Q: The target is a DUF3052 family protein from Actinomycetota.

Target sequence: MWGRAYRACRRRKPARDGWRTRHNSGPDMATDTDYSHRTAVQKLGVRRGDRVEVVGDVGPGLRRDVKEVSGRGLVRSGELDGAIVLVMSIDEAEDVLDRYRPRIRDTGYLWLITHKRGHETYINQMLLVPGAKKRGLIDNKTCSIDEDRSGIRFVVPRALRKKAGKGDGSKAAAGAVSR

Starting minibinder: EDDDDEDDEYYSMSAIIKAYRRYRRNPTAYRSGFLDLVLAMLDRMDDDNREDFLEYLRAMIAA

Predicted complex (target, then binder):
């Protein structure tokens, strides 16, 4: 198990585009925006069946992509598998953490989306970590969402989440991450 | 050497902060672990995220 997958190229298979064919096919070929958003939703780790709430201007197409991957509509209340929320200040992020932490399941996630350098509301997303930690969340991933937005994911630390019969999560390993 | 889900908590800012605190208390014992974690975090980041991370580390170390 360990050792073996080391460095294993994660599945980066460029050789199989199903659409090459001539020279410049035109925009349909993975032109900018649409392709970027599908990649972003893969990075977000949304799973089929996830109850996900999305708040704020998280970029064009992301809500649609989340609905497609989860296979259901977005939610606005109740327990969450995931939340994806744009914040534009540290104070706003702390309010969001207060509101969303109690609703996040032990296996769930909270993505805080922030603007990148150059925007008036830019936040260095690492500054969000202490507030999340005070509320029982640990960061575990960052990624670029699009040209203007970056995300940082917060999850419930393993020590706080499942205490009984673990193991369930491993069954979903087929997923996206391979996840 | 473990990749996927085991990395969720090992590659976090909380882990960096803990590693830095250990390093500060005993540099000889913990320097390589701290540096390895920093490099691993950088390797997993997009360029914009790397810049933000390094800026945060610099501020943390200067405090």
């Amino acid at each position: 198990m360990w050792g073996r997958a080391y460095r294993a190229c994660r599945r980066r298979k460029p050789a199989r585009d199903g659409w090459r064919t001539r020279h410049n096919s035109g925009p349909d070929m993975a032109t900018d925006t649409d392709y970027s958003h599908r990649t972003a939703v893969q990075k977000l780790g949304v799973r089929r069946g996830d109850r996900v709430e999305v708040v704020g201007d998280v970029g064009p197409g992301l809500r649609r992509d989340v609905k497609e991957v989860s296979g259901r509509g977005l939610v606005r209340s109740g327990e969450l598998d995931g939340a994806i929320v744009l914040v534009m200040s540290i104070d706003e992020a702390e309010d969001v953490l207060d509101r969303y932490r109690p609703r996040i399941r032990d296996t769930g996630y909270l993505w805080l989306i922030t603007h990148k350098r150059g925007h008036e509301t830019y936040i260095n997303q690492m500054l969000l970590v202490p507030g999340a930690k005070k509320r029982g969340l640990i960061d575990n991933k960052t990624c670029s969402i699009d040209e203007d937005r970056s995300g940082i994911r917060f999850v419930v630390p393993r020590a706080l989440r499942k205490k009984a019969g673990k193991g369930d999560g491993s069954k979903a390993a087929a997923g996206a991450v391979s996840r | 050497e473990d990749d996927d889900d085991e990395d969720d908590e090992y590659y976090s800012m909380s882990a960096i902060i803990k590693a830095y605190r250990r390093y500060r208390r005993n540099p000889t014992a913990y320097r390589s672990g701290f540096l390895d974690l920093v490099l691993a975090m950088l390797d997993r980041m997009d360029d914009d995220n790397r810049e933000d991370f390094l800026e945060y580390l610099r501020a943390m170390i200067a405090a």

A: All structures and binding effects discussed here are inferred by computation, not measured.

Q: What does D5E do in the binder's first helix?

A: It is computed to be neutral. D5 grazes target R158; the longer, equally acidic glutamate grazes R161 instead as the pose shifts. The starting sequence remains the working design.

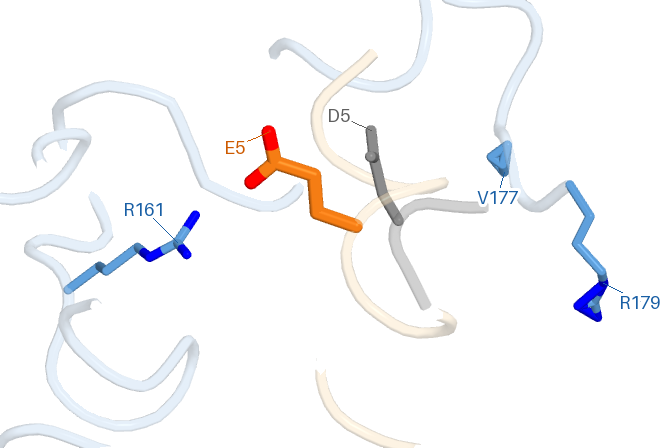
Binder D5E near target R161, V177 and R179, with the old side chain gray, the new one orange and target residues blue. Dashes in these pictures mark polar contacts in a single prediction; some don't hold up in repeat predictions, and the text doesn't count them.

Q: What about D3Y in the first helix together with N49Y in the fourth?

A: The pair underperforms in silico and is dropped. Y3 brushes target K141, where D3 had no steady partner. N49 rests on target T142 and hydrogen-bonds to S150; Y49 touches both, packs against Q125 and C143, and hydrogen-bonds to Q125 and the backbones of C143 and G151. The binder shifts, gaining contacts through S14 and I17, but its D46 loses a hydrogen bond to the backbone of target S144. More contact is not necessarily better, though neither mutation can be blamed separately.

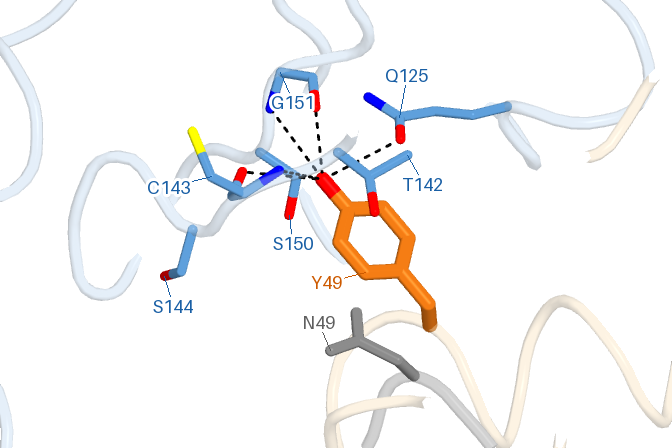
Binder N49Y among target Q125, T142, C143, S144, S150 and G151.

Q: And D8L, in the first helix?

A: Predicted affinity is essentially unchanged, so D8 stays. The aspartate skims target D139, N140 and R158, and leucine skims only N140, apparently finding little use for its hydrophobic surface.

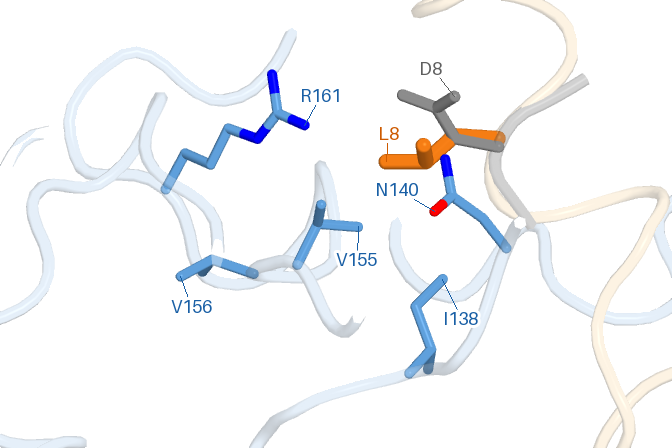
Binder D8L near target I138, N140, V155, V156 and R161.

Q: How does D5I fare?

A: It performs on a par in silico and is not kept. Isoleucine trades a faint contact with target R158 for equally faint ones with N140, R153, V155 and R161, suggesting the charge matters little here.

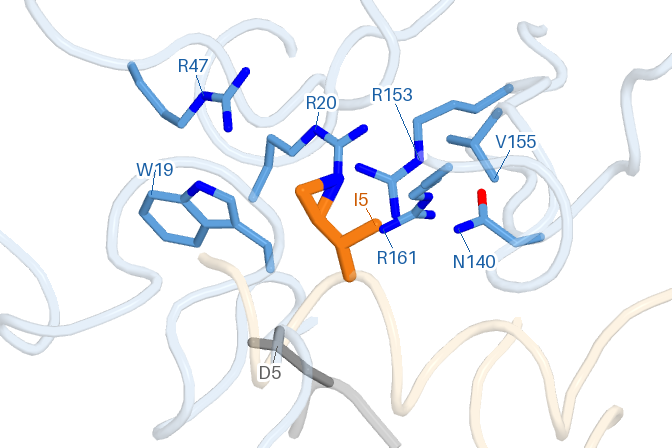
Binder D5I with target residues including N140, R153, V155 and R161.

Q: What happens when D8R is combined with N49H?

A: Together they are expected to enhance affinity greatly, and this becomes the working design. R8 replaces glancing contacts with packing against target N140 and K141. H49 exchanges the hydrogen bond to target S150 for one to Q125, and lies against T142, C143 and S150. Arginine's reach and histidine's compact polar ring may suit these strands, but the trial cannot divide the credit.

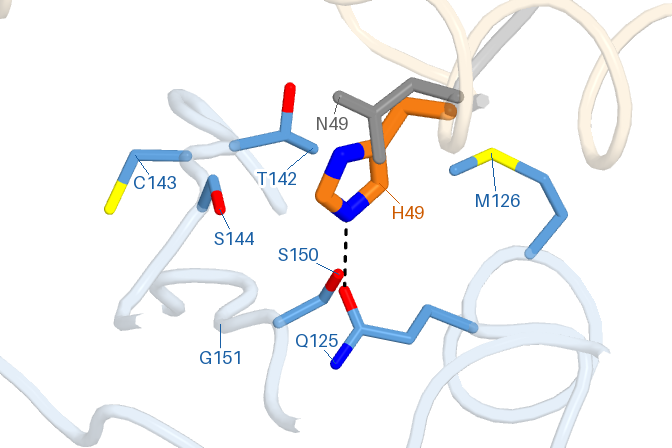
Binder N49H beside target Q125, T142, C143 and S150.

Q: What about S14R in the second helix with Y56F in the fourth?

A: The combination is computed to be strongly unfavorable and is discarded. R14 keeps serine's contact with target I138 but presses a positive charge against K133. F56, lacking tyrosine's hydroxyl, holds target M126 but loses L127. Binder M45 and F53 also leave M126, and binder E9 leaves R158. Repulsion, poorer hydrophobic packing or both could be responsible.

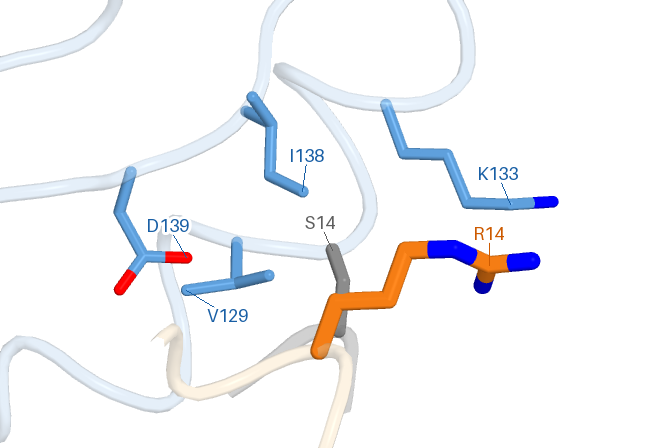
Binder S14R near target V129, K133, I138 and D139.

Q: What does E51A do in the fourth helix?

A: It has no clear computed effect, and E51 is retained. Alanine gives up the salt bridge to target R117 and only brushes it. Binder D52 and E55 also pair with that arginine, which may make E51 dispensable.

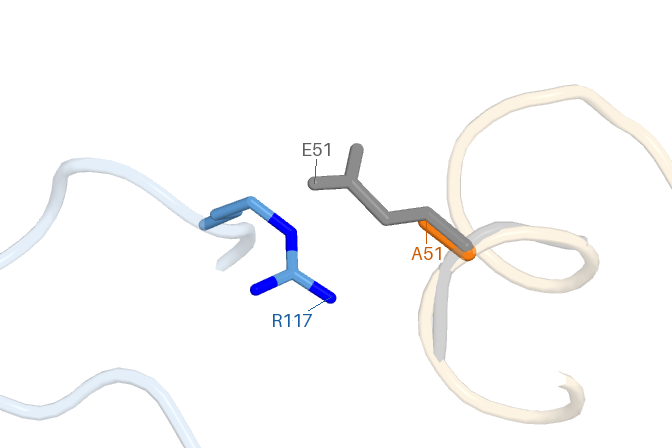
Binder E51A opposite target R117.

Q: And E6D, in the first helix?

A: In silico it is roughly a tie, so E6 stays. The shorter acid loses the salt bridge to target R158 and finds no lasting partner, suggesting that bridge contributes little.

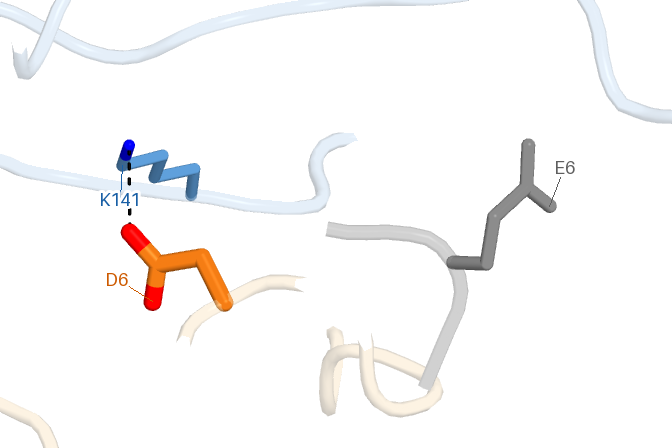
Binder E6D with target K141.

Q: How does D5E behave in the current working design?

A: It is computed to be neutral and is not adopted. Neither acid holds a steady target contact, although the pose moves and binder E9 settles against target I138.

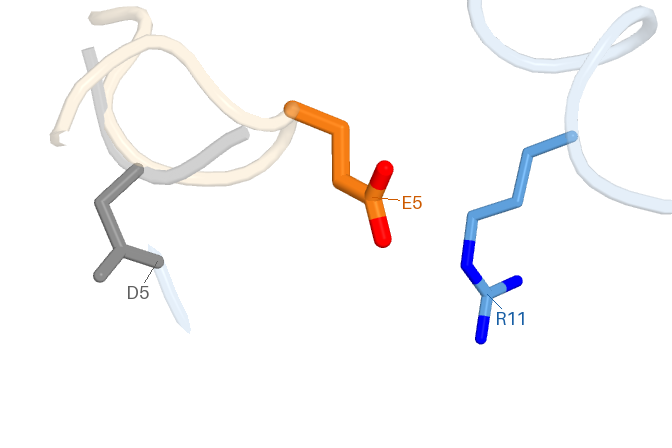
Binder D5E with target R11.

Q: What about D52L in the fourth helix?

A: It is expected to reduce affinity sharply, so D52 stays. The aspartate forms a salt bridge with target R117, hydrogen-bonds to Y122, packs against Y122 and N124, and bonds to N124 through its backbone. Leucine yields no reliable binding pose, perhaps because its side chain offers no polar interactions in exchange.

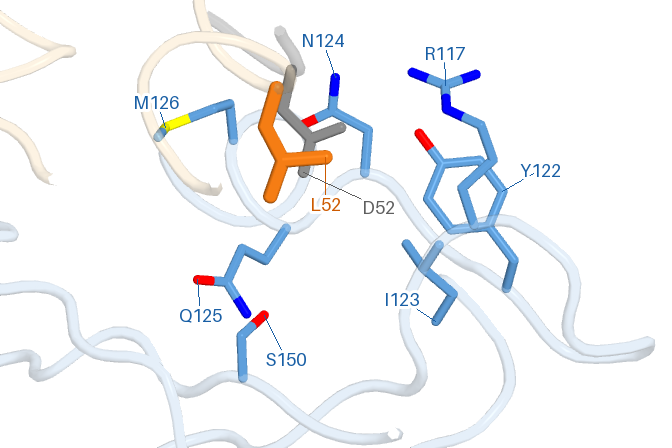
Binder D52L near target R117, Y122, N124 and Q125.

Q: What does A15N do in the second helix?

A: It outperforms in silico and joins the working design. Neither side chain steadily touches the target. The pose shifts, bringing binder E9 onto target I138 and binder R8 near the like charges of target K141 and R153. These contacts do not readily explain the gain.

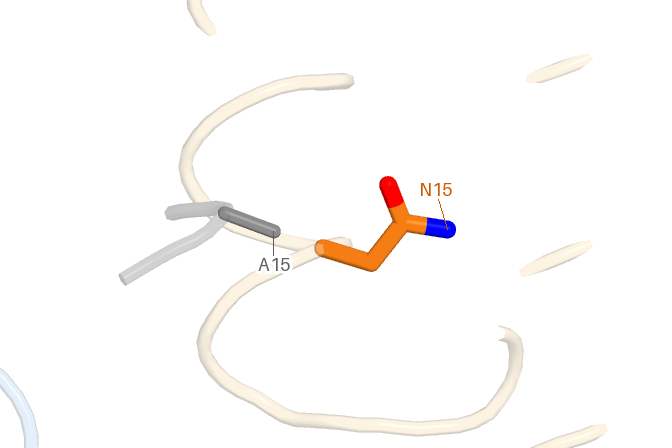
Binder A15N, with no target residue close enough to show.

Q: And L39I, in the third helix?

A: Predicted affinity hardly moves, and L39 remains. Leucine has no steady target contact, and its similarly hydrophobic isomer merely grazes target R12.

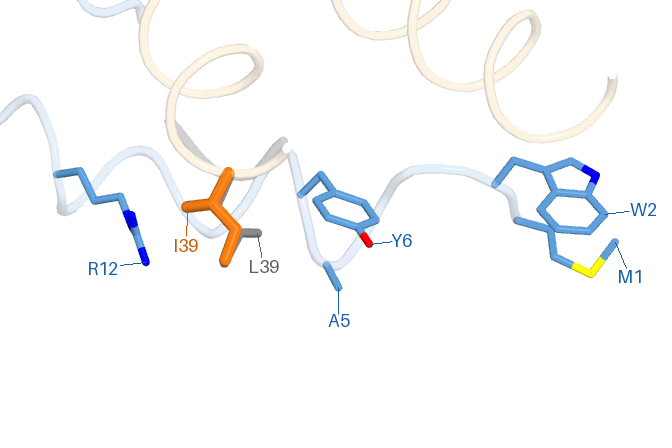
Binder L39I near target M1, W2, A5, Y6 and R12.

Q: How does D52H fare?

A: It underperforms badly in silico and is dropped. No dependable pose emerges to replace aspartate's network with target R117, Y122 and N124. Histidine lacks the negative charge and may be unable to place its ring for compensating bonds.

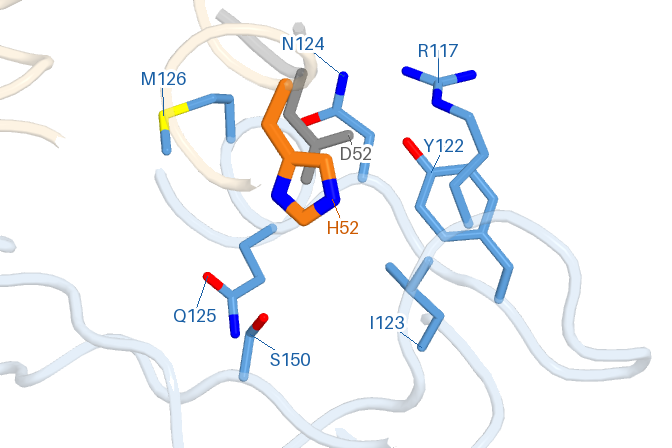
Binder D52H near target R117, Y122, N124 and Q125.

Q: And D52Y?

A: It is computed to be about neutral, so D52 is kept. Tyrosine loses the target R117 salt bridge and Y122 hydrogen bond, but retains the packing on Y122 and N124 and the backbone bond to N124. It also lies against Q125, M126 and S150 and hydrogen-bonds to S150, while binder M45 leaves M126. The large ring and its hydroxyl seem to compensate, so a charge is not essential.

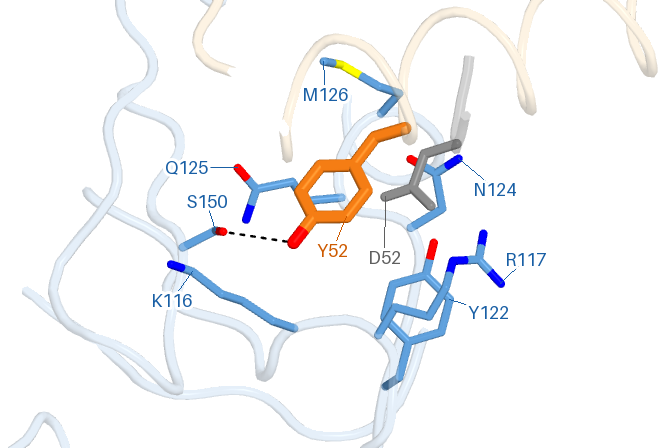
Binder D52Y among target Y122, N124, Q125, M126 and S150.

Q: What about S12D, in the loop before the second helix?

A: A large reduction in affinity is expected, and S12 stays. Serine rests against target D139; aspartate packs on I138 and puts a like charge near D139. Binder Y11 gains contacts and binder S14 bonds to target K133, but S14 loses its packing on I138 and its backbone hydrogen bond to D139. Repulsion and extra bulk plausibly displace this segment.

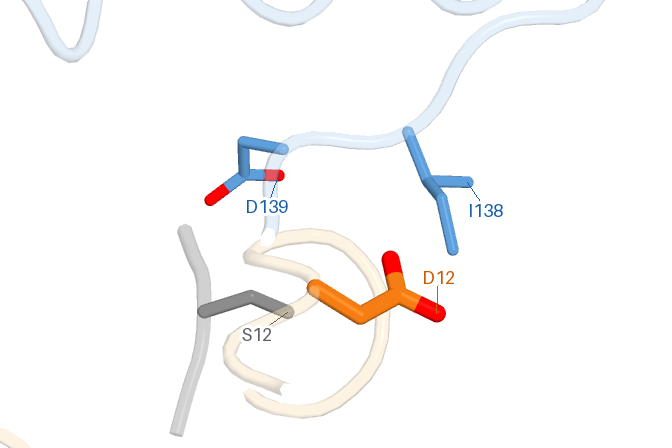
Binder S12D beside target I138 and D139.

Q: What does I16V do in the second helix?

A: It is computed to be favorable and enters the working design. Neither residue makes steady target contact. As the pose shifts, binder H49 packs against target Q125 and loses a hydrogen bond to the G151 backbone. The smaller side chain may alter the binder's internal packing, but the contacts leave the cause unclear.

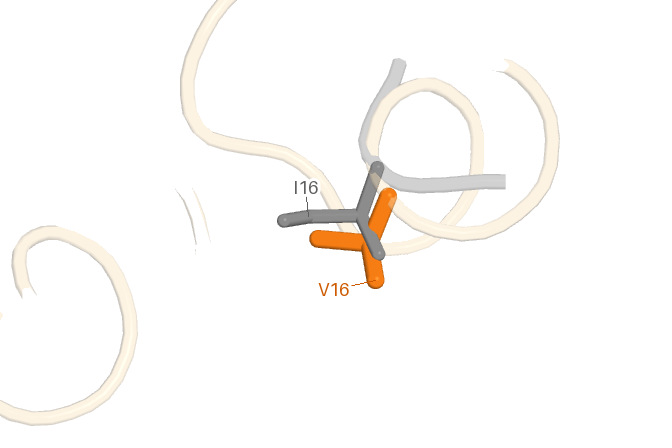
Binder I16V, with no target residue close enough to show.

Q: And S12H?

A: It underperforms in silico and is not carried forward. Histidine adds target I138 to serine's contact with D139, and binder H49 gains contacts with S150 and G151. However, binder E9 and S14 come off I138, and S14 loses a hydrogen bond to D139. As with aspartate, a larger residue seems to unsettle its neighbors.

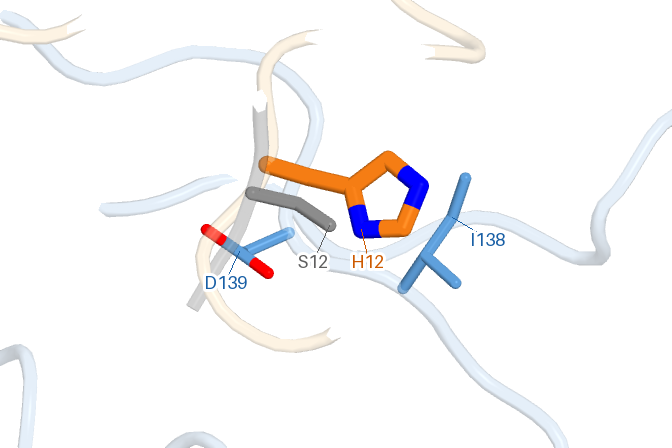
Binder S12H beside target I138 and D139.

Q: What does D5E do in this background?

A: No real change in affinity is expected, so D5 remains. Both acids form a salt bridge with target R161, and glutamate's added packing on R158 brings no evident benefit.

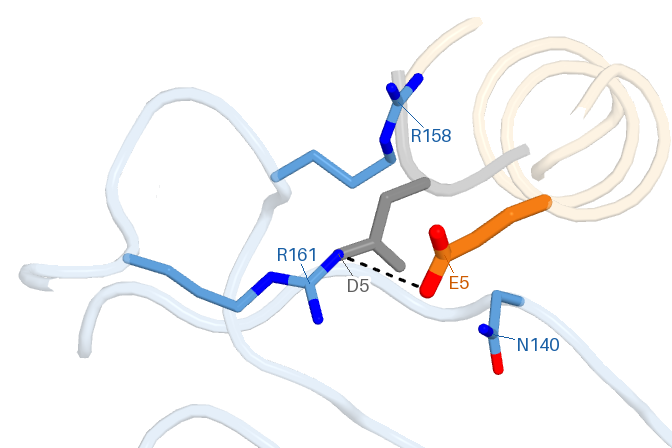
Binder D5E near target N140, R158 and R161.

Q: Which design is best overall?

A: The one carrying D8R, A15N, I16V and N49H. It far outperforms the start in silico, and its interface is predicted with confidence.

Final sequence: EDDDDEDREYYSMSNVIKAYRRYRRNPTAYRSGFLDLVLAMLDRMDDDHREDFLEYLRAMIAA

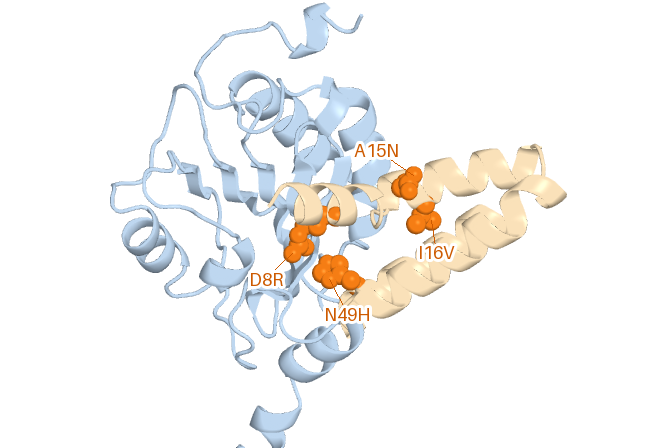
The final complex, with the target pale blue, the binder pale orange and the mutated side chains as orange spheres.

Q: What does this target want from a binder?

A: The predictions favor an acidic fourth helix, with binder D48 facing target K116 and binder E51, D52 and E55 facing R117. E51 can be spared, but position 52 seems to need well-placed polar contacts: aspartate or tyrosine serves, while leucine and histidine fare poorly. Hydrophobic binder residues M13, M45, F53 and Y56 cover target M126, with M13 also reaching V129 and Y56 reaching L127.

Along the target's strands, the predictions favor binder R8 against N140 and K141 together with binder H49 against Q125, T142 and C143. Small serines at binder positions 12 and 14 fit beside target I138 and D139. Binder N15 and V16 appear to help indirectly, while position 5 is tolerant. The predictions argue against acid or bulk at position 12, and against the pairs S14R with Y56F and D3Y with N49Y.